Q: The target is an aminotransferase class I/II-fold pyridoxal phosphate-dependent enzyme from Nocardioides, possibly just one domain of it.

Target sequence: QTPWSVSAPSVAALVACLQPGVGAESLSRAHQLRGWAAALETGLRERGVEVVPSAAPYVLARVGDGVHAALRDAGIAVRRADTFPGLDSSWVRIAARPVAMTELLLDALDRLGVRA

Starting minibinder: SEDVKRIVDEIKDLAAEFFRILKEEPLEDKEALFKDIASKLESIYNRLERLEEAAPKSDEALLEWIRNVKLVAVLFKDIAESEIEIVRVLMRQ

A: All structures and binding effects here are computed predictions, so experiments could show something different.

Q: What do the binder substitutions L22F and I79V do?

A: They are predicted to be tolerated, with no real gain, so the starting design stays. In helix 1, Leu22 rests against target Ala8, which the larger phenylalanine only grazes. In helix 3, valine keeps Ile79's contacts with target Ser7, Val11 and Ala55 but, being shorter, loses Ser10.

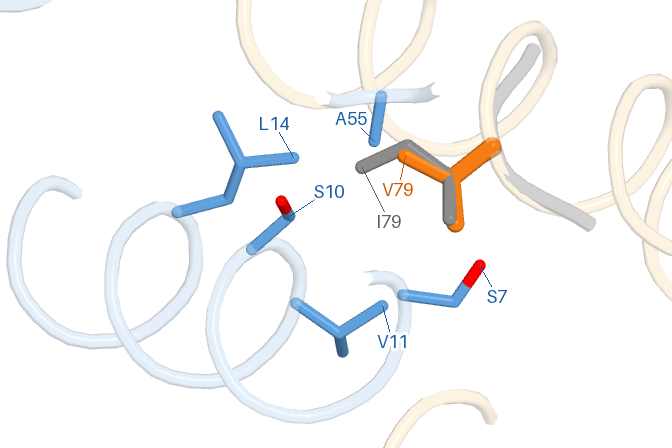
I79V beside target Ser7, Ser10, Val11 and Ala55, with the old side chain gray, the new one orange and target residues blue. Throughout, dashed lines are the polar contacts of just the one model drawn; a bond that most other predictions lack is treated as absent in the text.

Q: And F18Y with V89I?

A: The modelled interaction is essentially unchanged, and neither is kept. Tyr18 still lies against target Val11, and gives up Ser7 while gaining a hydrogen bond to the Ala8 backbone. Ile89, late in helix 3, trades target Val52 for Trp91, one hydrophobic partner for another.

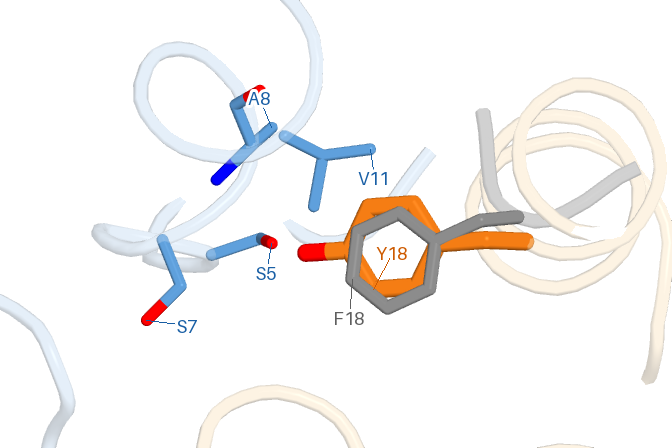
F18Y near target Ser7, Ala8 and Val11.

Q: How does the mutant with E2R, E85A and I86R fare?

A: It is predicted to strengthen binding and becomes the best design so far. Ile86 touches only target Trp4, whereas the long arginine lies along Thr2, Trp4 and Ser5 and hydrogen-bonds to the Pro3 backbone. That plausibly suits a loop offering both an aromatic ring and polar groups. Ala85 meets target Val52 where glutamate met Pro53, and position 2 stays off the interface. The three share the credit.

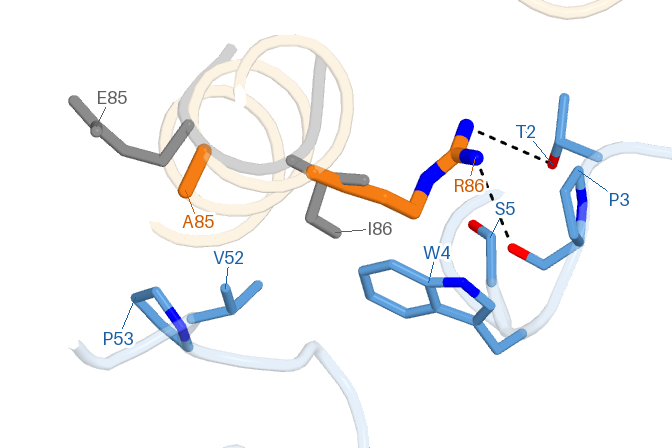
I86R and E85A with target Thr2, Pro3, Trp4, Ser5, Val52 and Pro53.

Q: What about W65K, R86F and Q93T?

A: This mutant scores below the best design so far. Lys65 keeps the hydrogen bond to target Leu18's backbone but loses tryptophan's contact with Pro20. Phe86 abandons the Thr2 to Ser5 loop for target Val52, Leu60 and Leu87, and terminal Thr93 hydrogen-bonds to the Gly86 backbone. The new contacts apparently fail to repay the losses.

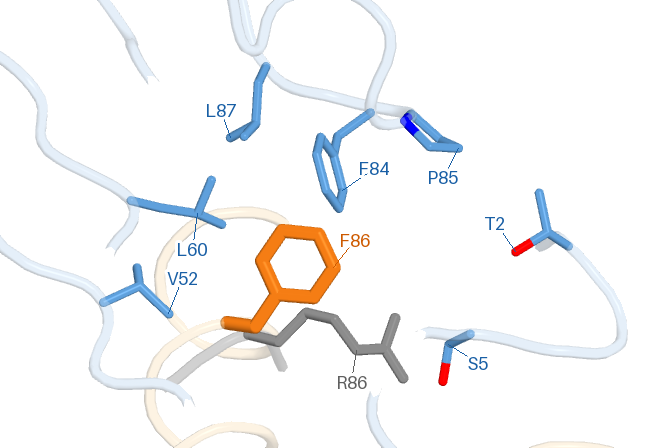
R86F among target Thr2, Ser5, Val52, Leu60 and Leu87.

Q: Suppose the substitutions are K35R, L75I and E83D.

A: The modelled interaction gets weaker. Midway along helix 3, Ile75 keeps target Leu14 and Ala30 but swaps Arg34 for His31. Glu83 hydrogen-bonds to target Ser5 and Ser7, while the shorter aspartate bonds only to Ser7 and touches Trp4, so reach may matter. Position 35, in helix 2, stays clear of the target.

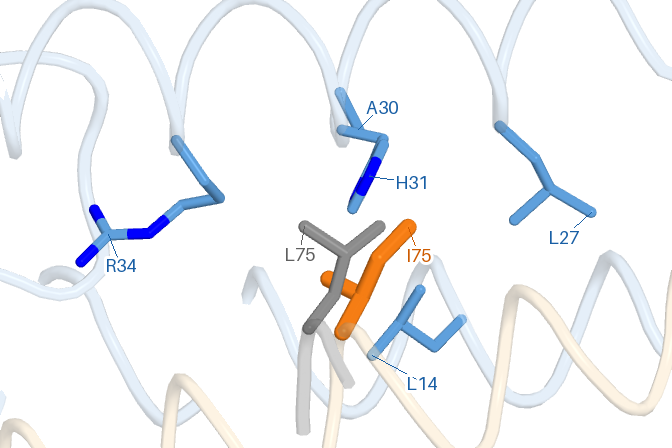
L75I near target Leu14, Ala30, His31 and Arg34.

Q: What follows from K30L, N68V and F76H?

A: They are predicted to weaken binding. Val68 retains target Leu27 but loses Asn68's contact with Ala24. His76 still meets target Val11, though a polar ring probably suits it less than phenylalanine does. Leu30 loses lysine's faint touch on target Thr2, and binder Asp78 loses its salt bridge to Arg34.

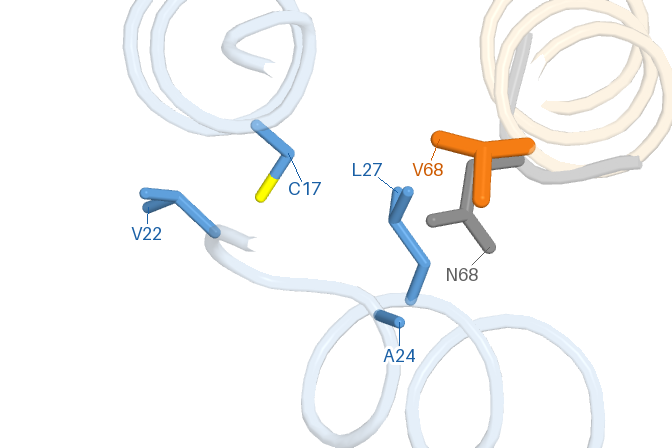
N68V beside target Ala24 and Leu27.

Q: And R86I together with V89H?

A: The calculation disfavors the pair. Isoleucine keeps only target Trp4, and its side chain cannot replace arginine's hydrogen bond to Pro3. His89 adds target Val52 and Leu87 to the existing Trp91 contact, but that puts a polar group in hydrophobic company.

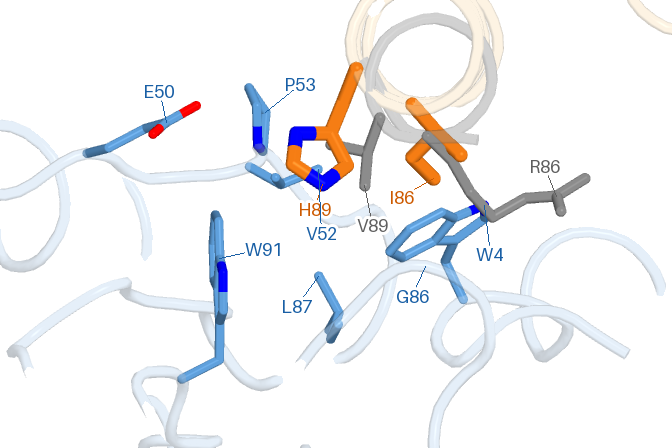
R86I and V89H with target Trp4, Val52, Leu87 and Trp91.

Q: What happens with L71V, L90K and R92E?

A: They are predicted to be severely damaging, and no reliable bound arrangement emerges. Leu71 lies against target Leu27 and His31, which valine may be too short to reach, while Leu90 only skims the target. Arg92 forms a salt bridge with target Glu50, near Arg62. Glutamate there could repel Glu50, though it might also attract Arg62.

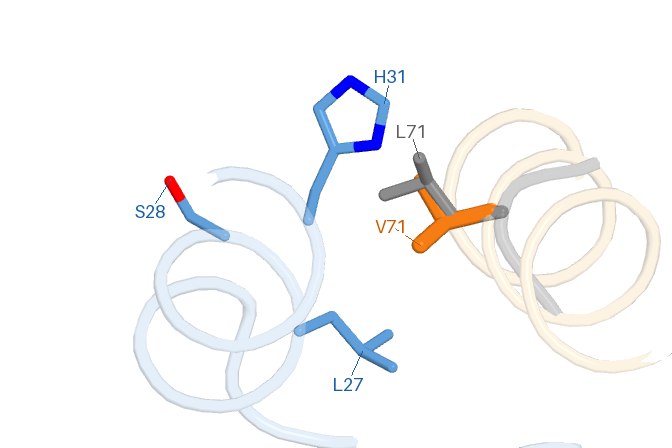
L71V near target Leu27, Ser28 and His31.

Q: How about D13S, E60K and R86I?

A: Predicted binding weakens. Binder positions 13 and 60 have no lasting contact before or after. Ile86 touches target Trp4 and Val52 but gives up Thr2, Pro3 and Ser5, and binder Glu83 loses its bond to Ser5. A looser hold on that loop is the likeliest cause.

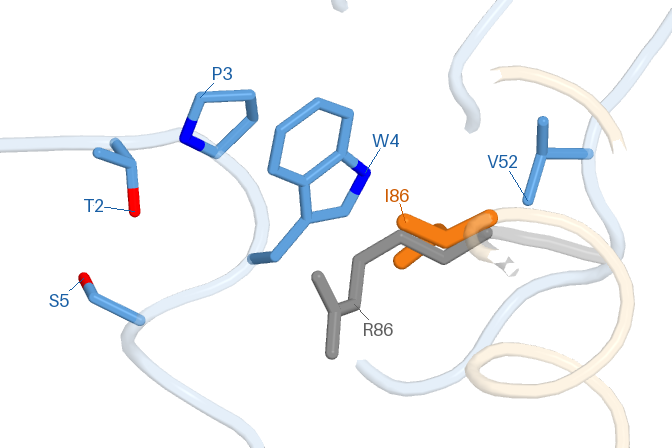
R86I with target Thr2, Pro3, Trp4, Ser5 and Val52.

Q: What do F18Q, V72I and R92Y do?

A: The mutant scores far below the best design so far, with its placement too uncertain to read contacts. Glutamine removes the ring that covers target Ser7 and Val11, and tyrosine cannot form Arg92's salt bridge to Glu50. Val72 nestles among target Leu14, Leu18 and Leu27, where isoleucine might be crowded.

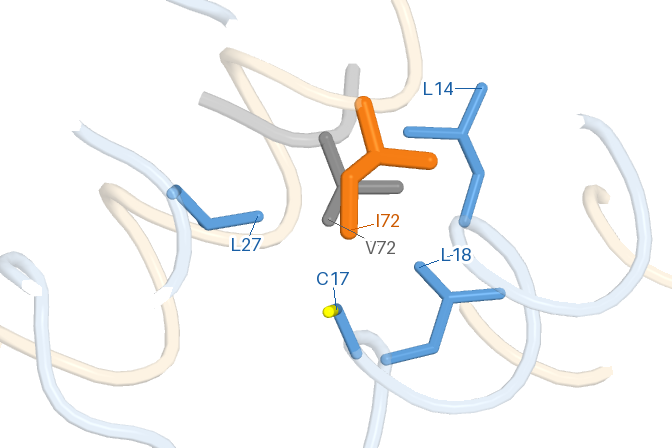
V72I among target Leu14, Cys17, Leu18 and Leu27.

Q: And V8I, L75D and R86D?

A: These are strongly disfavored by the calculation, which settles on no dependable complex. Val8, in helix 1, touches target Leu18, and isoleucine is a mild change. Aspartate at 75 would put a charge against target Leu14 and Ala30, probably a high cost even with Arg34 nearby. Asp86 lacks arginine's reach and hydrogen-bond donors.

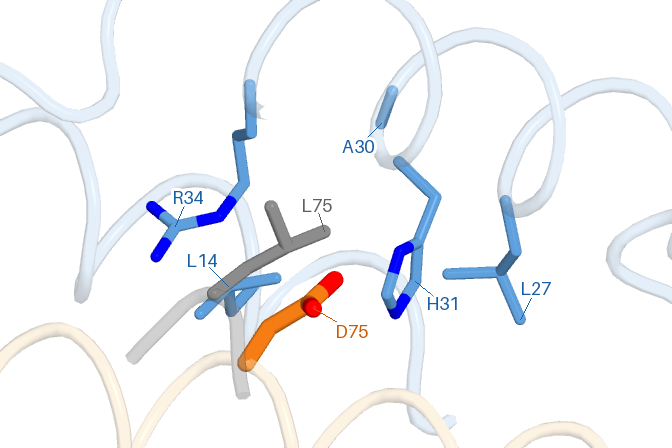
L75D near target Leu14, Ala30 and Arg34.

Q: Where do F19I, A85E and R86I lead?

A: To a weaker modelled interaction. Phe19, in helix 1, spans target Ala8, Val11 and Ala12, while isoleucine reaches only Ala8. Glu85 moves from target Val52 back to Pro53, and Ile86 leaves the Trp4 loop for Val52. The cost cannot be divided among them.

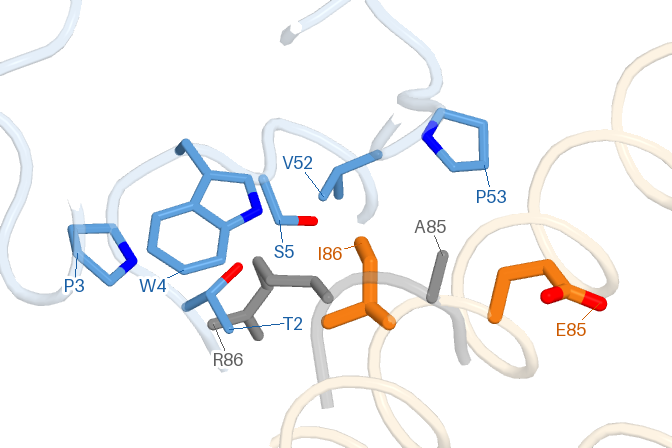
R86I and A85E with target Pro3, Trp4, Val52 and Pro53.

Q: What about V72K with Q93K?

A: The pair is predicted to weaken binding greatly, and the binder finds no trustworthy position. Lysine at 72 would push a long, charged side chain among target Leu14, Leu18 and Leu27. That seems likelier to matter than replacing Gln93, which touches target Gly86 from the chain's end.

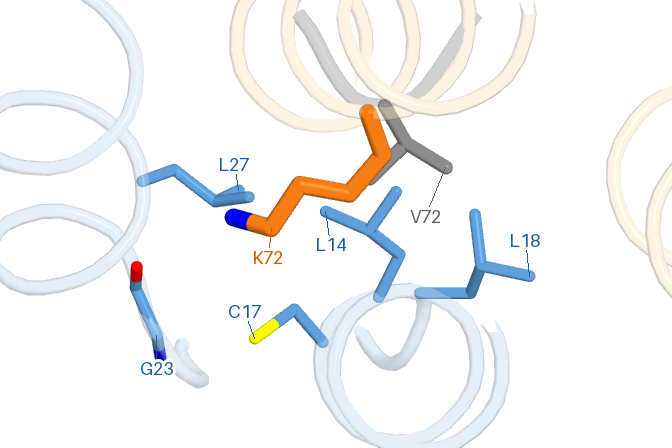
V72K, laid onto the earlier design's pose, among target Leu14, Leu18 and Leu27.

Q: How do R2E, E83M and V89I compare?

A: They score below the best design so far. Met83 touches target Trp4 and Ser7 but cannot keep glutamate's hydrogen bonds to the serines, and binder Arg86 loses Trp4. Ile89 adds target Val52 and Gly86, while position 2 remains out of contact. Since V89I appears in an earlier neutral mutant, E83M is the stronger suspect.

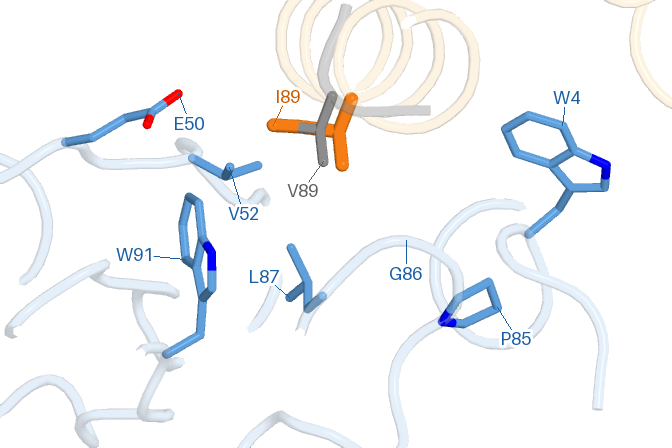
V89I near target Val52, Gly86 and Trp91.

Q: And N68R, A85R and R86I?

A: The modelled interaction gets much weaker, leaving no credible bound structure. Asn68 sits against target Ala24 and Leu27, and Ala85 against Val52, so both arginines bring bulk and charge to nonpolar spots. Ile86 also removes the side chain that bonds to target Pro3.

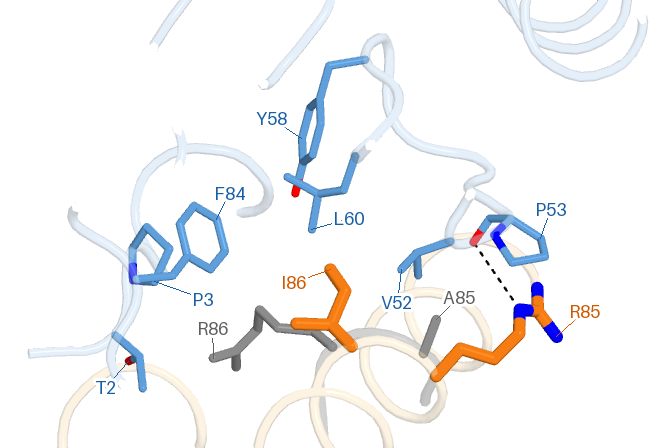
R86I and A85R near target Thr2, Pro3, Val52 and Pro53.

Q: What do F19V and F76M do?

A: They are predicted to be advantageous, and this mutant becomes the best design so far. Val19 keeps target Ala8 but loses Val11 and Ala12, while Met76 shifts from Val11 to Leu14. Binder Leu22 gains target Ser7, and Asp78 loses its salt bridge. These contacts do not explain the gain, though smaller side chains might let the helices settle better.

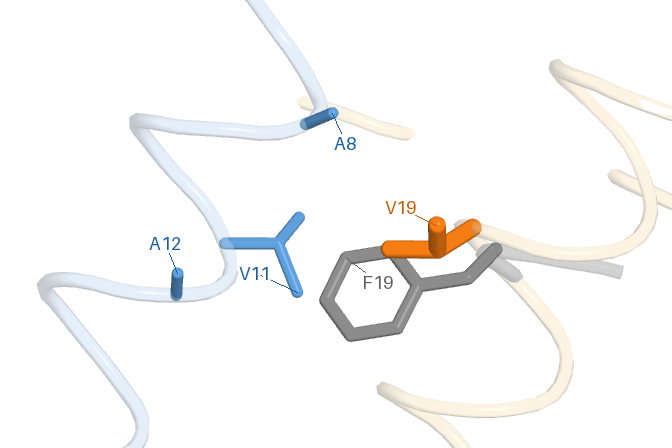
F19V beside target Ala8, Val11 and Ala12.

Q: What comes of L51I, M76F and E81K?

A: The calculation favors them, and all three carry forward into a new best design so far. Phe76 returns from target Leu14 to Val11, the Asp78 salt bridge to Arg34 reappears, and binder Lys12 gains target Val15. Ile51 in helix 2 and Lys81 in helix 3 do not engage the target, so any effect of theirs is presumably indirect.

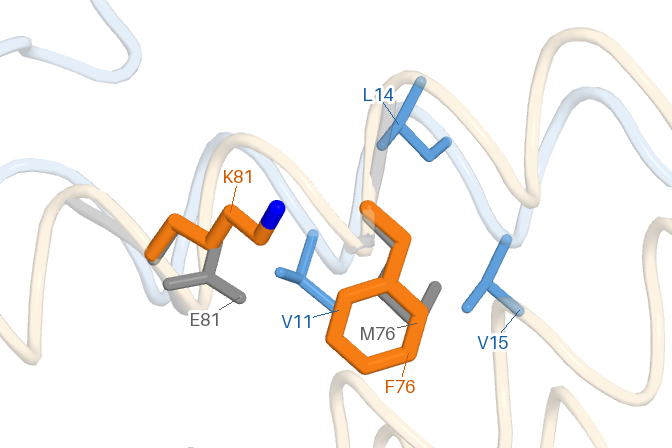
M76F and E81K, with target Val11, Leu14 and Val15.

Q: And D36E, I51L and R86I?

A: This mutant is predicted to be highly damaging. Positions 36 and 51, both in helix 2, stay off the interface. Ile86 touches target Trp4 and Val52 but loses Ser5 and the Pro3 hydrogen bond, and binder Glu83 again lets go of Ser5. That points toward position 86, although the helix 2 substitutions may contribute.

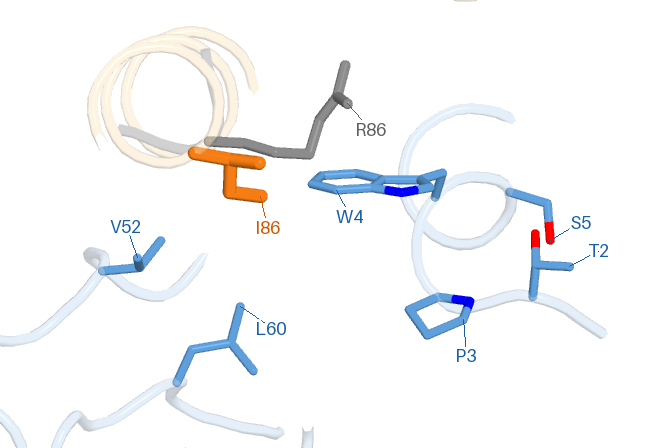
R86I near target Pro3, Trp4, Ser5 and Val52.

Q: Which design is best overall?

A: The one carrying E2R, F19V, L51I, E81K, E85A and I86R. It scores far above the start, and its interface is predicted with confidence.

Its sequence: SRDVKRIVDEIKDLAAEFVRILKEEPLEDKEALFKDIASKLESIYNRLERIEEAAPKSDEALLEWIRNVKLVAVLFKDIAKSEIARVRVLMRQ

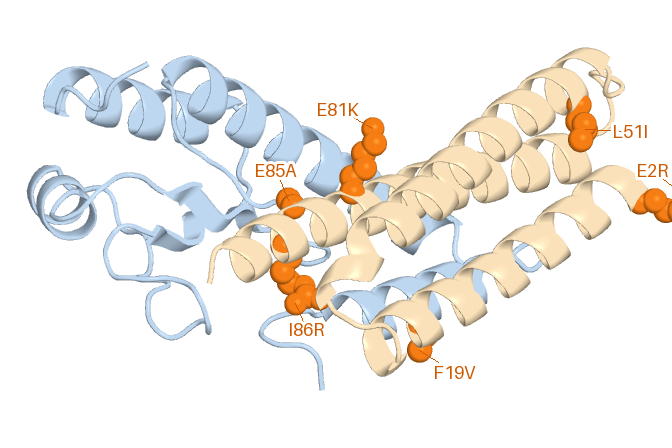
The whole final complex, with the target pale blue, the binder pale orange and side chains that differ from the start as orange spheres.

Q: So what does this target want from a binder?

A: The predictions favor a hydrophobic face over the target's helices. Binder Val8, Ile11, Val69 and Val72 cover target Leu18, with Trp65 beside Pro20. Leu71, Val72 and Leu75 meet Leu14 or Leu27, and Phe18, Phe76 and Ile79 cover Val11. Position 19 can be small.

Around that face they favor polar side chains with enough reach: Glu83 for target Ser5 and Ser7, Arg92 for Glu50 and, less critically, Asp78 for Arg34. The most consistent preference is arginine at 86, lying along target Trp4 and bonding to the Pro3 backbone, with a small alanine at 85.

Because the substitutions come in groups, each individual role is an inference. Still, the predictions argue against charge at 72 or 75, bulky charged residues at 68 or 85, and replacing Glu83 or Arg92. Every mutant that gives up Arg86 scores lower, even when it gains hydrophobic contacts in exchange.